# A Nanobody Interface on an Arsenate Reductase Family Protein

The starting design is a nanobody that sits against an arsenate reductase family protein using its CDR2 and CDR3 loops and part of its framework.

Target sequence: MALDFYWYPKCGTCRKAKKWLEDHGKEINGIHIAEQPPSKEKLKELYEKSGLELKKFFNTSGQKYRELGLKDKLQSMSEDEQLELLASDGMLIKRPITTDGSKVTVGFKEDQFKTYWL

Starting design: QVQLQESGGGLVQTGGSLRLSCKASGRTSGIAAMAWSRQAPGKQREFVASILRRNGITYYSGSVKGRFTVSRDNAKETVYLQMNDLKPEDSAVYYCAAVVYDDDDDDDDAEVYWGRGTQVTVSS

The predicted pose of the binder on its target:
Amino acid sequence: MALDFYWYPKCGTCRKAKKWLEDHGKEINGIHIAEQPPSKEKLKELYEKSGLELKKFFNTSGQKYRELGLKDKLQSMSEDEQLELLASDGMLIKRPITTDGSKVTVGFKEDQFKTYWL
Amino acid sequence: QVQLQESGGGLVQTGGSLRLSCKASGRTSGIAAMAWSRQAPGKQREFVASILRRNGITYYSGSVKGRFTVSRDNAKETVYLQMNDLKPEDSAVYYCAAVVYDDDDDDDDAEVYWGRGTQVTVSS
């Protein structure tokens, strides 16, 4: 069963995660977040299924995040506004995002992937 | 920072039931999810079930769906796995995991803490 894998191919963390999944026999449907950014509706689905605070979906180390001053602004934005912002620019999205249509992980650590994707 | 202790494993016949418990202690406020995994001899560890802390949504592997139920008691910081209609293929060491997102935002990735595991053996 293939996993949907929202990634940026130039991101080292994403490449490590992709290799880890392939090394463990998982099929991946890669979705390039900059070229094919997920819709607001897809992001809402991923957010709700993740069980995480929405702020965890932001690439907080990214240049665009810093340029927009989002560290200081997110808490004053509604969830709808935050989802719209994430959908507007794939470079704002924390990656990789991995899902089987039910479970969702954000980011990559081997122990997290061992917990969810084996 | 988080310590996990599983209990409730044992020997049971095919078709029987067991209930596993996992008590979390230490710095539990950052736990985003609790999960059960299992590992049989000669096989890799596999996902069994999880429960999200924020909204209580549960997930199950296809091999246990309809037979196993994960639940939690937040007051006791305990998660349970009710295992019904057990089959020999369910025999494994069952591990509890706590998935923790810390507020350090360098990587913003989860840390996982594992219990020592509890043996479940299902005889034919």

All structures and binding effects here are model predictions, and experiments might show otherwise. Residues are numbered sequentially along each chain, without an antibody numbering scheme.

In CDR2, binder Leu52 and Arg54 rest against target Gly51, while binder Tyr59 meets target Ser102 and Lys103. In CDR3, binder Tyr101 lies against target Leu52 and Lys56, and binder Asp109 forms a salt bridge with target Lys94. Framework residues Phe47 and Trp114 cover the target's C-terminal end.

Each design makes two substitutions in the template, meaning the best design so far, and is compared with it.

## The CDR3 and CDR2 loops

What follows from changing valine 99 to leucine and tyrosine 101 to valine, both in CDR3?

Predicted binding is far weaker. In the template, binder Val99 touches target Tyr116, and binder Tyr101 supplements its packing with hydrogen bonds to target Gln112 and the Val106 backbone. A short valine probably cannot replace that ring, but the new complex is too uncertain to interpret.

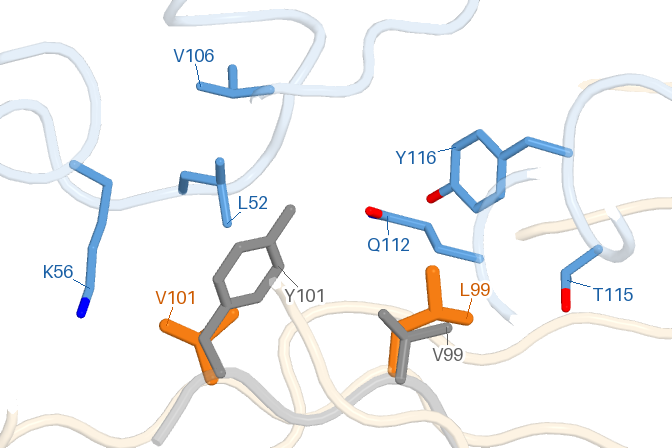
Tyrosine 101 to valine and valine 99 to leucine, with old side chains gray, new ones orange, and target residues including Leu52, Lys56 and Tyr116 blue. These views use one predicted model apiece and draw its polar contacts as dashes; the discussion ignores those that don't recur across predictions.

How does the design fare with leucine 52 to glutamine in CDR2 and aspartate 103 to arginine in CDR3?

It outperforms the template in silico, and both substitutions carry forward. Binder Gln52 replaces leucine's packing with a hydrogen bond to the backbone of target Ser50, and binder Arg54 gains packing against target Leu52. Binder Asp103 only grazes target Lys56, and Arg103 finds no lasting partner. An amide may suit this exposed backbone, though neither substitution is tested alone.

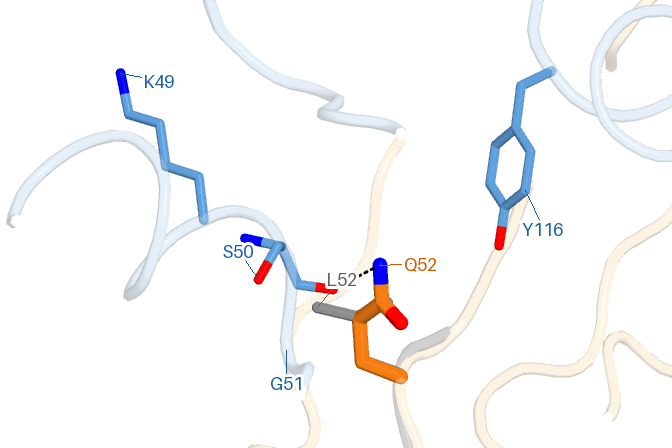
Leucine 52 to glutamine, beside target Lys49, Ser50 and Gly51.

What comes of isoleucine 57 to leucine in CDR2 with alanine 110 to proline in CDR3?

The pair is predicted to stabilize the complex and joins the template. Binder position 57 stays peripheral, and Pro110 keeps alanine's contact with target Gln112. Binder Glu111 gains a salt bridge to target Lys109, while binder Tyr59 loses its hydrogen bond to target Ser102. Proline may stiffen CDR3 in a useful shape.

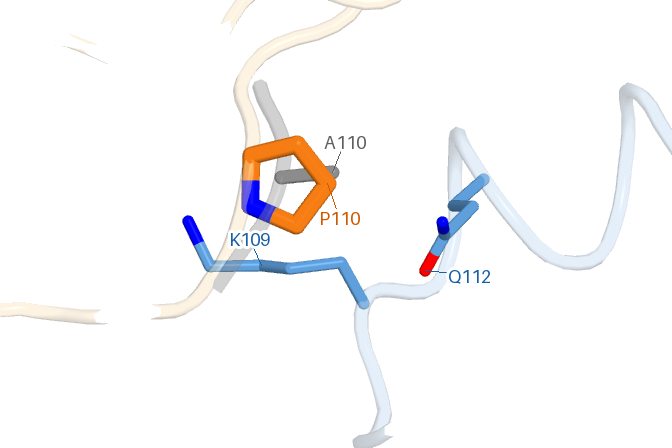
Alanine 110 to proline, near target Lys109 and Gln112.

How does binding respond to serine 50 to tyrosine in CDR2 and tyrosine 101 to alanine?

Predicted binding is much weaker. Binder Tyr50 packs against target Tyr116, which serine only skims, and hydrogen bonds to the backbone of target Ser50. Binder Ala101, however, scarcely reaches target Leu52 and Lys56, and binder Phe47 and Arg54 lose some packing. The new ring apparently cannot compensate, and may itself displace its neighbours.

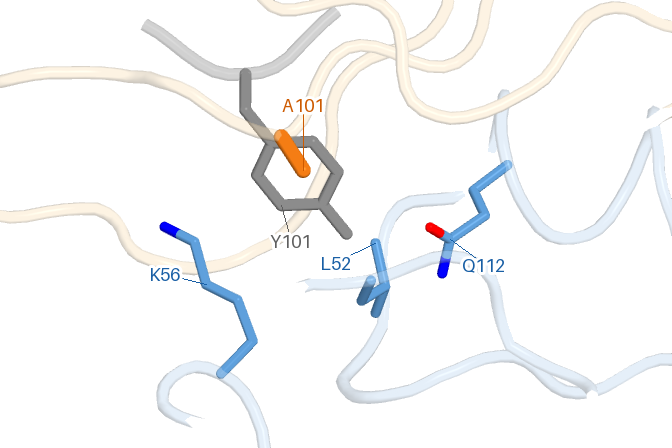
Tyrosine 101 to alanine, with target Leu52, Lys56 and Gln112.

## Around the target's Gly51 loop

What happens with alanine 35 to methionine in CDR1 and arginine 54 to asparagine in CDR2?

This design underperforms by a wide margin in silico. The template's Arg54 lies along target residues 51 to 53, hydrogen bonds to target Tyr47 and the Leu52 backbone, and pairs with target Glu79. Binder Ala35 just brushes target Thr115. Asparagine lacks arginine's reach and charge, and methionine adds bulk, but no reliable arrangement emerges to show which matters.

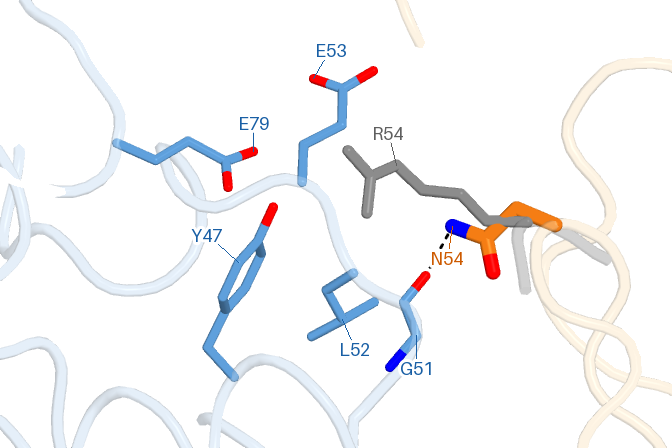
Arginine 54 to asparagine, among target Tyr47, Gly51, Leu52, Glu53 and Glu79.

What about arginine 54 to lysine, together with alanine 97 to asparagine in CDR3?

Predicted binding is about the same, so the template stays. Of arginine's contacts, binder Lys54 keeps only target Gly51, while binder Asn97 turns a faint contact with target Thr115 into a hydrogen bond. Retaining the positive charge may be enough, or the new bond may offset a loss.

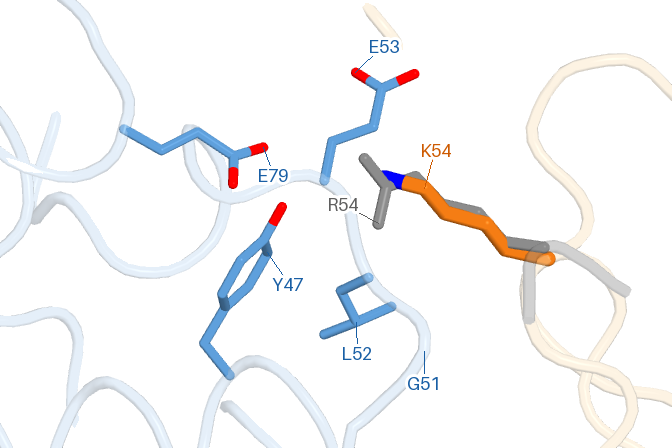
Arginine 54 to lysine, with target Tyr47, Gly51 and Glu79.

Where do alanine 32 to valine in CDR1 and glutamate 111 to aspartate in CDR3 lead?

Predicted binding is stronger, and this design becomes the template. Binder Val32 reaches target Leu52, whereas alanine has no consistent contact. Binder Asp111 preserves the salt bridge to target Lys109, and binder Asp109 gains packing against target Gly107. Both the added hydrophobic contact and the shorter acid could contribute.

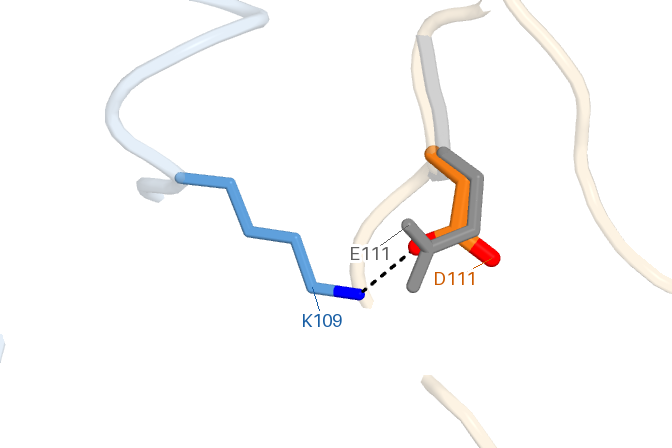
Glutamate 111 to aspartate, beside target Lys109.

What is the effect of serine 50 to arginine and tyrosine 101 to glutamate?

Together they are predicted to destabilize the complex severely. The nanobody cannot be placed with confidence, so any explanation is tentative. Glutamate puts a charge where a ring covers hydrophobic target Leu52, and arginine may crowd the space beside target Tyr116.

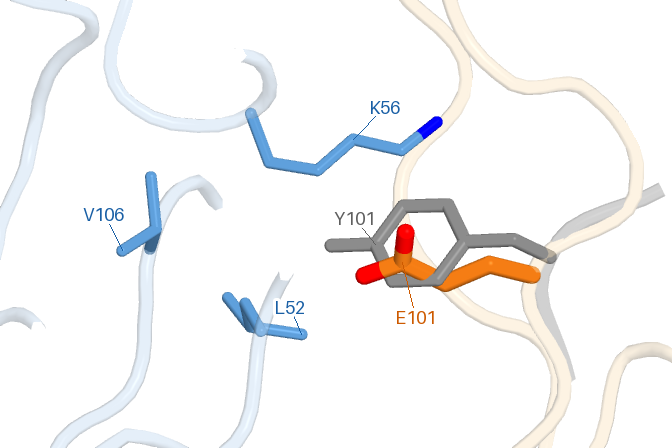
Tyrosine 101 to glutamate, near target Leu52, Lys56 and Val106.

How do arginine 54 to tyrosine and tyrosine 59 to histidine, both in CDR2, compare?

The design underperforms in silico. Binder Tyr54 holds none of arginine's contacts. Binder His59 still rests on target Ser102 and Lys103, with its hydrogen bond moving from the backbone of target Lys49 to that of Ser102. The loss at position 54 seems the likelier cause.

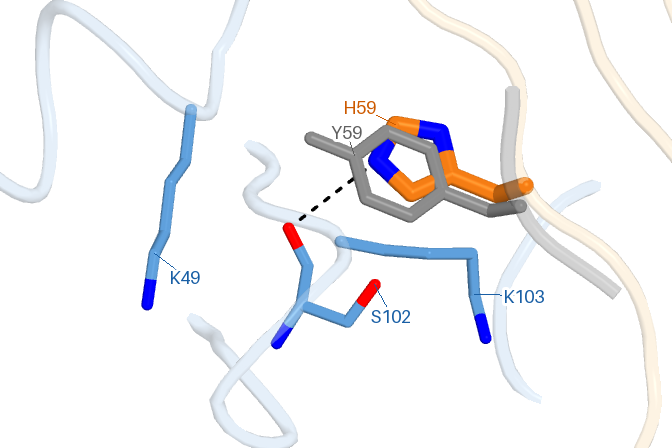
Tyrosine 59 to histidine, with target Lys49, Ser102 and Lys103.

## The target's lysines and neighbouring loops

What results from aspartate 109 to glutamate and proline 110 to arginine in CDR3?

Predicted binding is far weaker. Binder Glu109 pairs with target Lys109, giving up aspartate's contacts with target Lys94 and Gly107. Binder Arg110 keeps target Gln112 and reaches target Leu52, from which binder Arg54 withdraws. The longer side chains may disturb the fit of both loops.

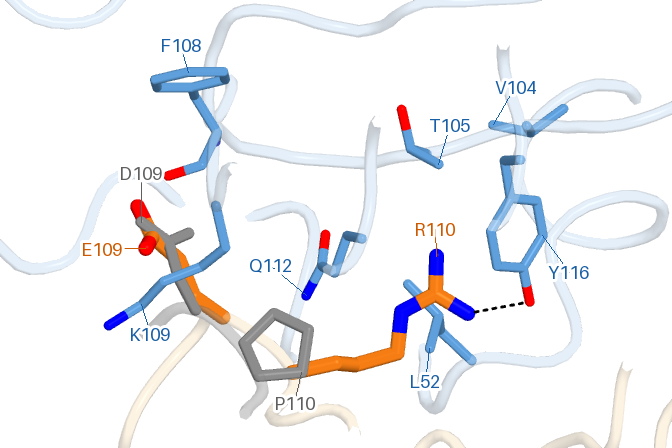
Aspartate 109 to glutamate and proline 110 to arginine, near target Leu52, Lys109 and Gln112.

How does a design with tyrosine 101 to tryptophan and aspartate 109 to tyrosine perform?

In silico, it underperforms the template. Binder Trp101 keeps tyrosine's packing and extends it to target Lys94 and Val106. Binder Tyr109 touches target Lys94 and Gly107 but cannot form a salt bridge. Extra aromatic surface seems a poor exchange for that charge pair.

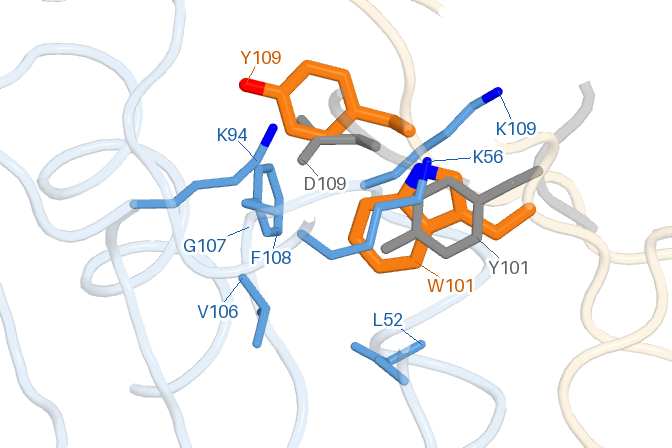
Aspartate 109 to tyrosine and tyrosine 101 to tryptophan, among target Leu52, Lys56, Lys94 and Val106.

What if the substitutions are asparagine 55 to tyrosine in CDR2 and aspartate 109 to glycine?

They are predicted to destabilize the complex. Binder Tyr55 leans on target Glu48, losing asparagine's hydrogen bond to its backbone. Binder Gly109 bonds to target Lys109 through its own backbone but has no charge to offer target Lys94. New contacts elsewhere in CDR3 apparently do not repay these losses.

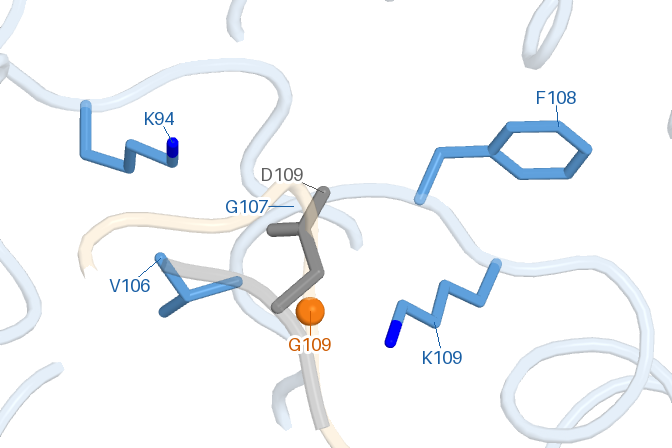
Aspartate 109 to glycine, beside target Lys94, Gly107 and Lys109.

What does pairing arginine 54 to tyrosine with tyrosine 101 to phenylalanine do?

It leaves predicted binding much weaker. Binder Tyr54 again lacks a stable partner, while binder Phe101 retains the packing against target Leu52 and Lys56. The drop exceeds that of the earlier Tyr54 design, suggesting a role for the Tyr101 hydroxyl, although the contacts do not explain the difference.

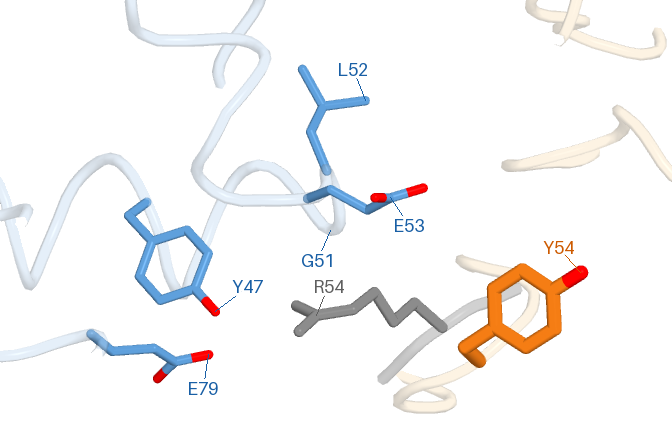
Arginine 54 to tyrosine, with target Tyr47, Glu53 and Glu79.

How do tyrosine 101 to serine and aspartate 111 to alanine affect the complex?

The pair is predicted to destabilize it. Binder Ser101 hardly reaches target Leu52 and Lys56, and binder Ala111 forfeits the salt bridge to target Lys109. Binder Arg54 also loses packing. A new salt bridge between binder Arg103 and target Glu53 appears insufficient to compensate.

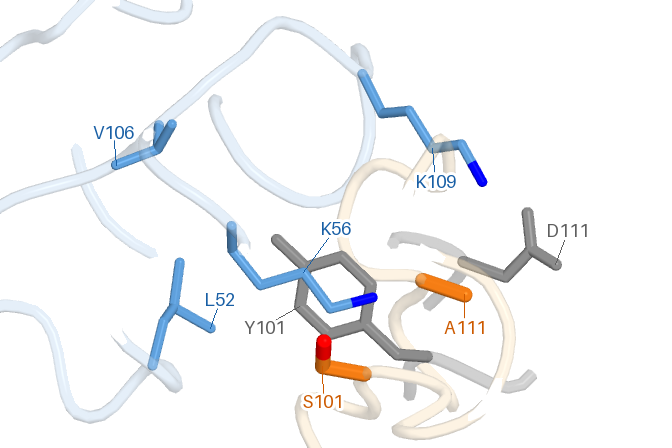
Tyrosine 101 to serine and aspartate 111 to alanine, near target Leu52, Lys56 and Lys109.

What is the outcome of valine 32 to tyrosine and aspartate 111 to tyrosine?

The design underperforms heavily in silico. Binder Tyr32 contacts target Leu52 as valine does, but binder Tyr111 only grazes target Lys109, and binder Gln52 shifts from target Gly51 to Ser50. The missing salt bridge, the added bulk or both may be responsible.

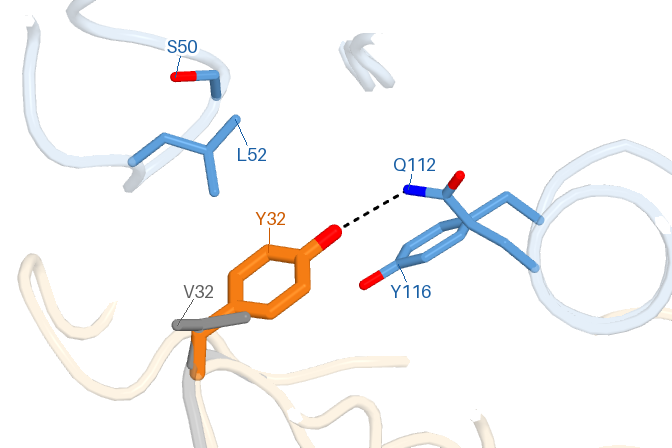
Valine 32 to tyrosine, with target Ser50, Leu52, Gln112 and Tyr116.

What follows from glutamine 52 to asparagine and proline 110 to isoleucine?

Predicted binding is weaker. Binder Asn52 keeps the template's contact with target Gly51 and adds a hydrogen bond to the backbone of target Lys49. Binder Ile110 retains target Gln112 and engages target Lys109, but binder Asp109 loses its salt bridge and packing. This fits the idea that proline positions its acidic neighbour.

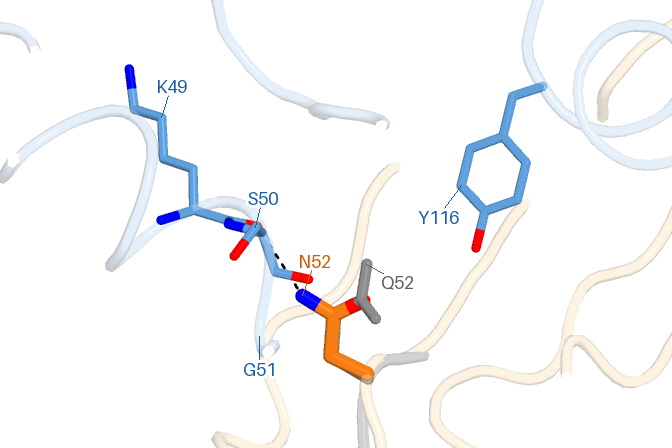
Glutamine 52 to asparagine, beside target Lys49, Ser50 and Gly51.

## The whole interface

The best design overall is: QVQLQESGGGLVQTGGSLRLSCKASGRTSGIVAMAWSRQAPGKQREFVASIQRRNGLTYYSGSVKGRFTVSRDNAKETVYLQMNDLKPEDSAVYYCAAVVYDRDDDDDDPDVYWGRGTQVTVSS

It carries alanine 32 to valine, leucine 52 to glutamine, isoleucine 57 to leucine, aspartate 103 to arginine, alanine 110 to proline and glutamate 111 to aspartate. It far outperforms the starting design in silico, and its interface is confidently predicted.

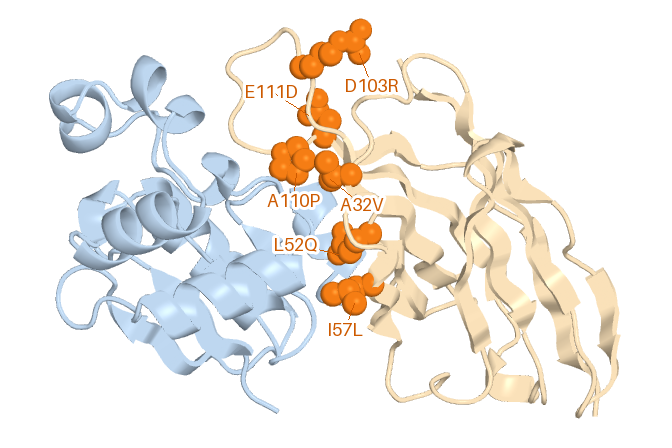
The final complex, with the target pale blue, the binder pale orange and side chains that differ from the start as orange spheres.

Because substitutions come in pairs, preferences at single positions remain inferences. Around target Leu52, the predictions favor a compact hydrophobic valine at binder position 32 and tyrosine at 101. Along target residues 48 to 53, they favor polar binder side chains, namely Gln52, Asn55 and Tyr59, plus a long, positive one at 54, where lysine may stand in for arginine.

Facing target Lys94 and Lys109, they favor aspartates at binder positions 109 and 111 with proline between them. Binder Phe47, Val99, Val112 and Trp114 supply hydrophobic packing near the target's C-terminus, though alternatives there are largely unexplored.

The predictions disfavor designs that replace binder Tyr101, even with another aromatic residue, remove the charge at 54, or break either salt bridge from positions 109 and 111, even when bulkier side chains add contacts elsewhere.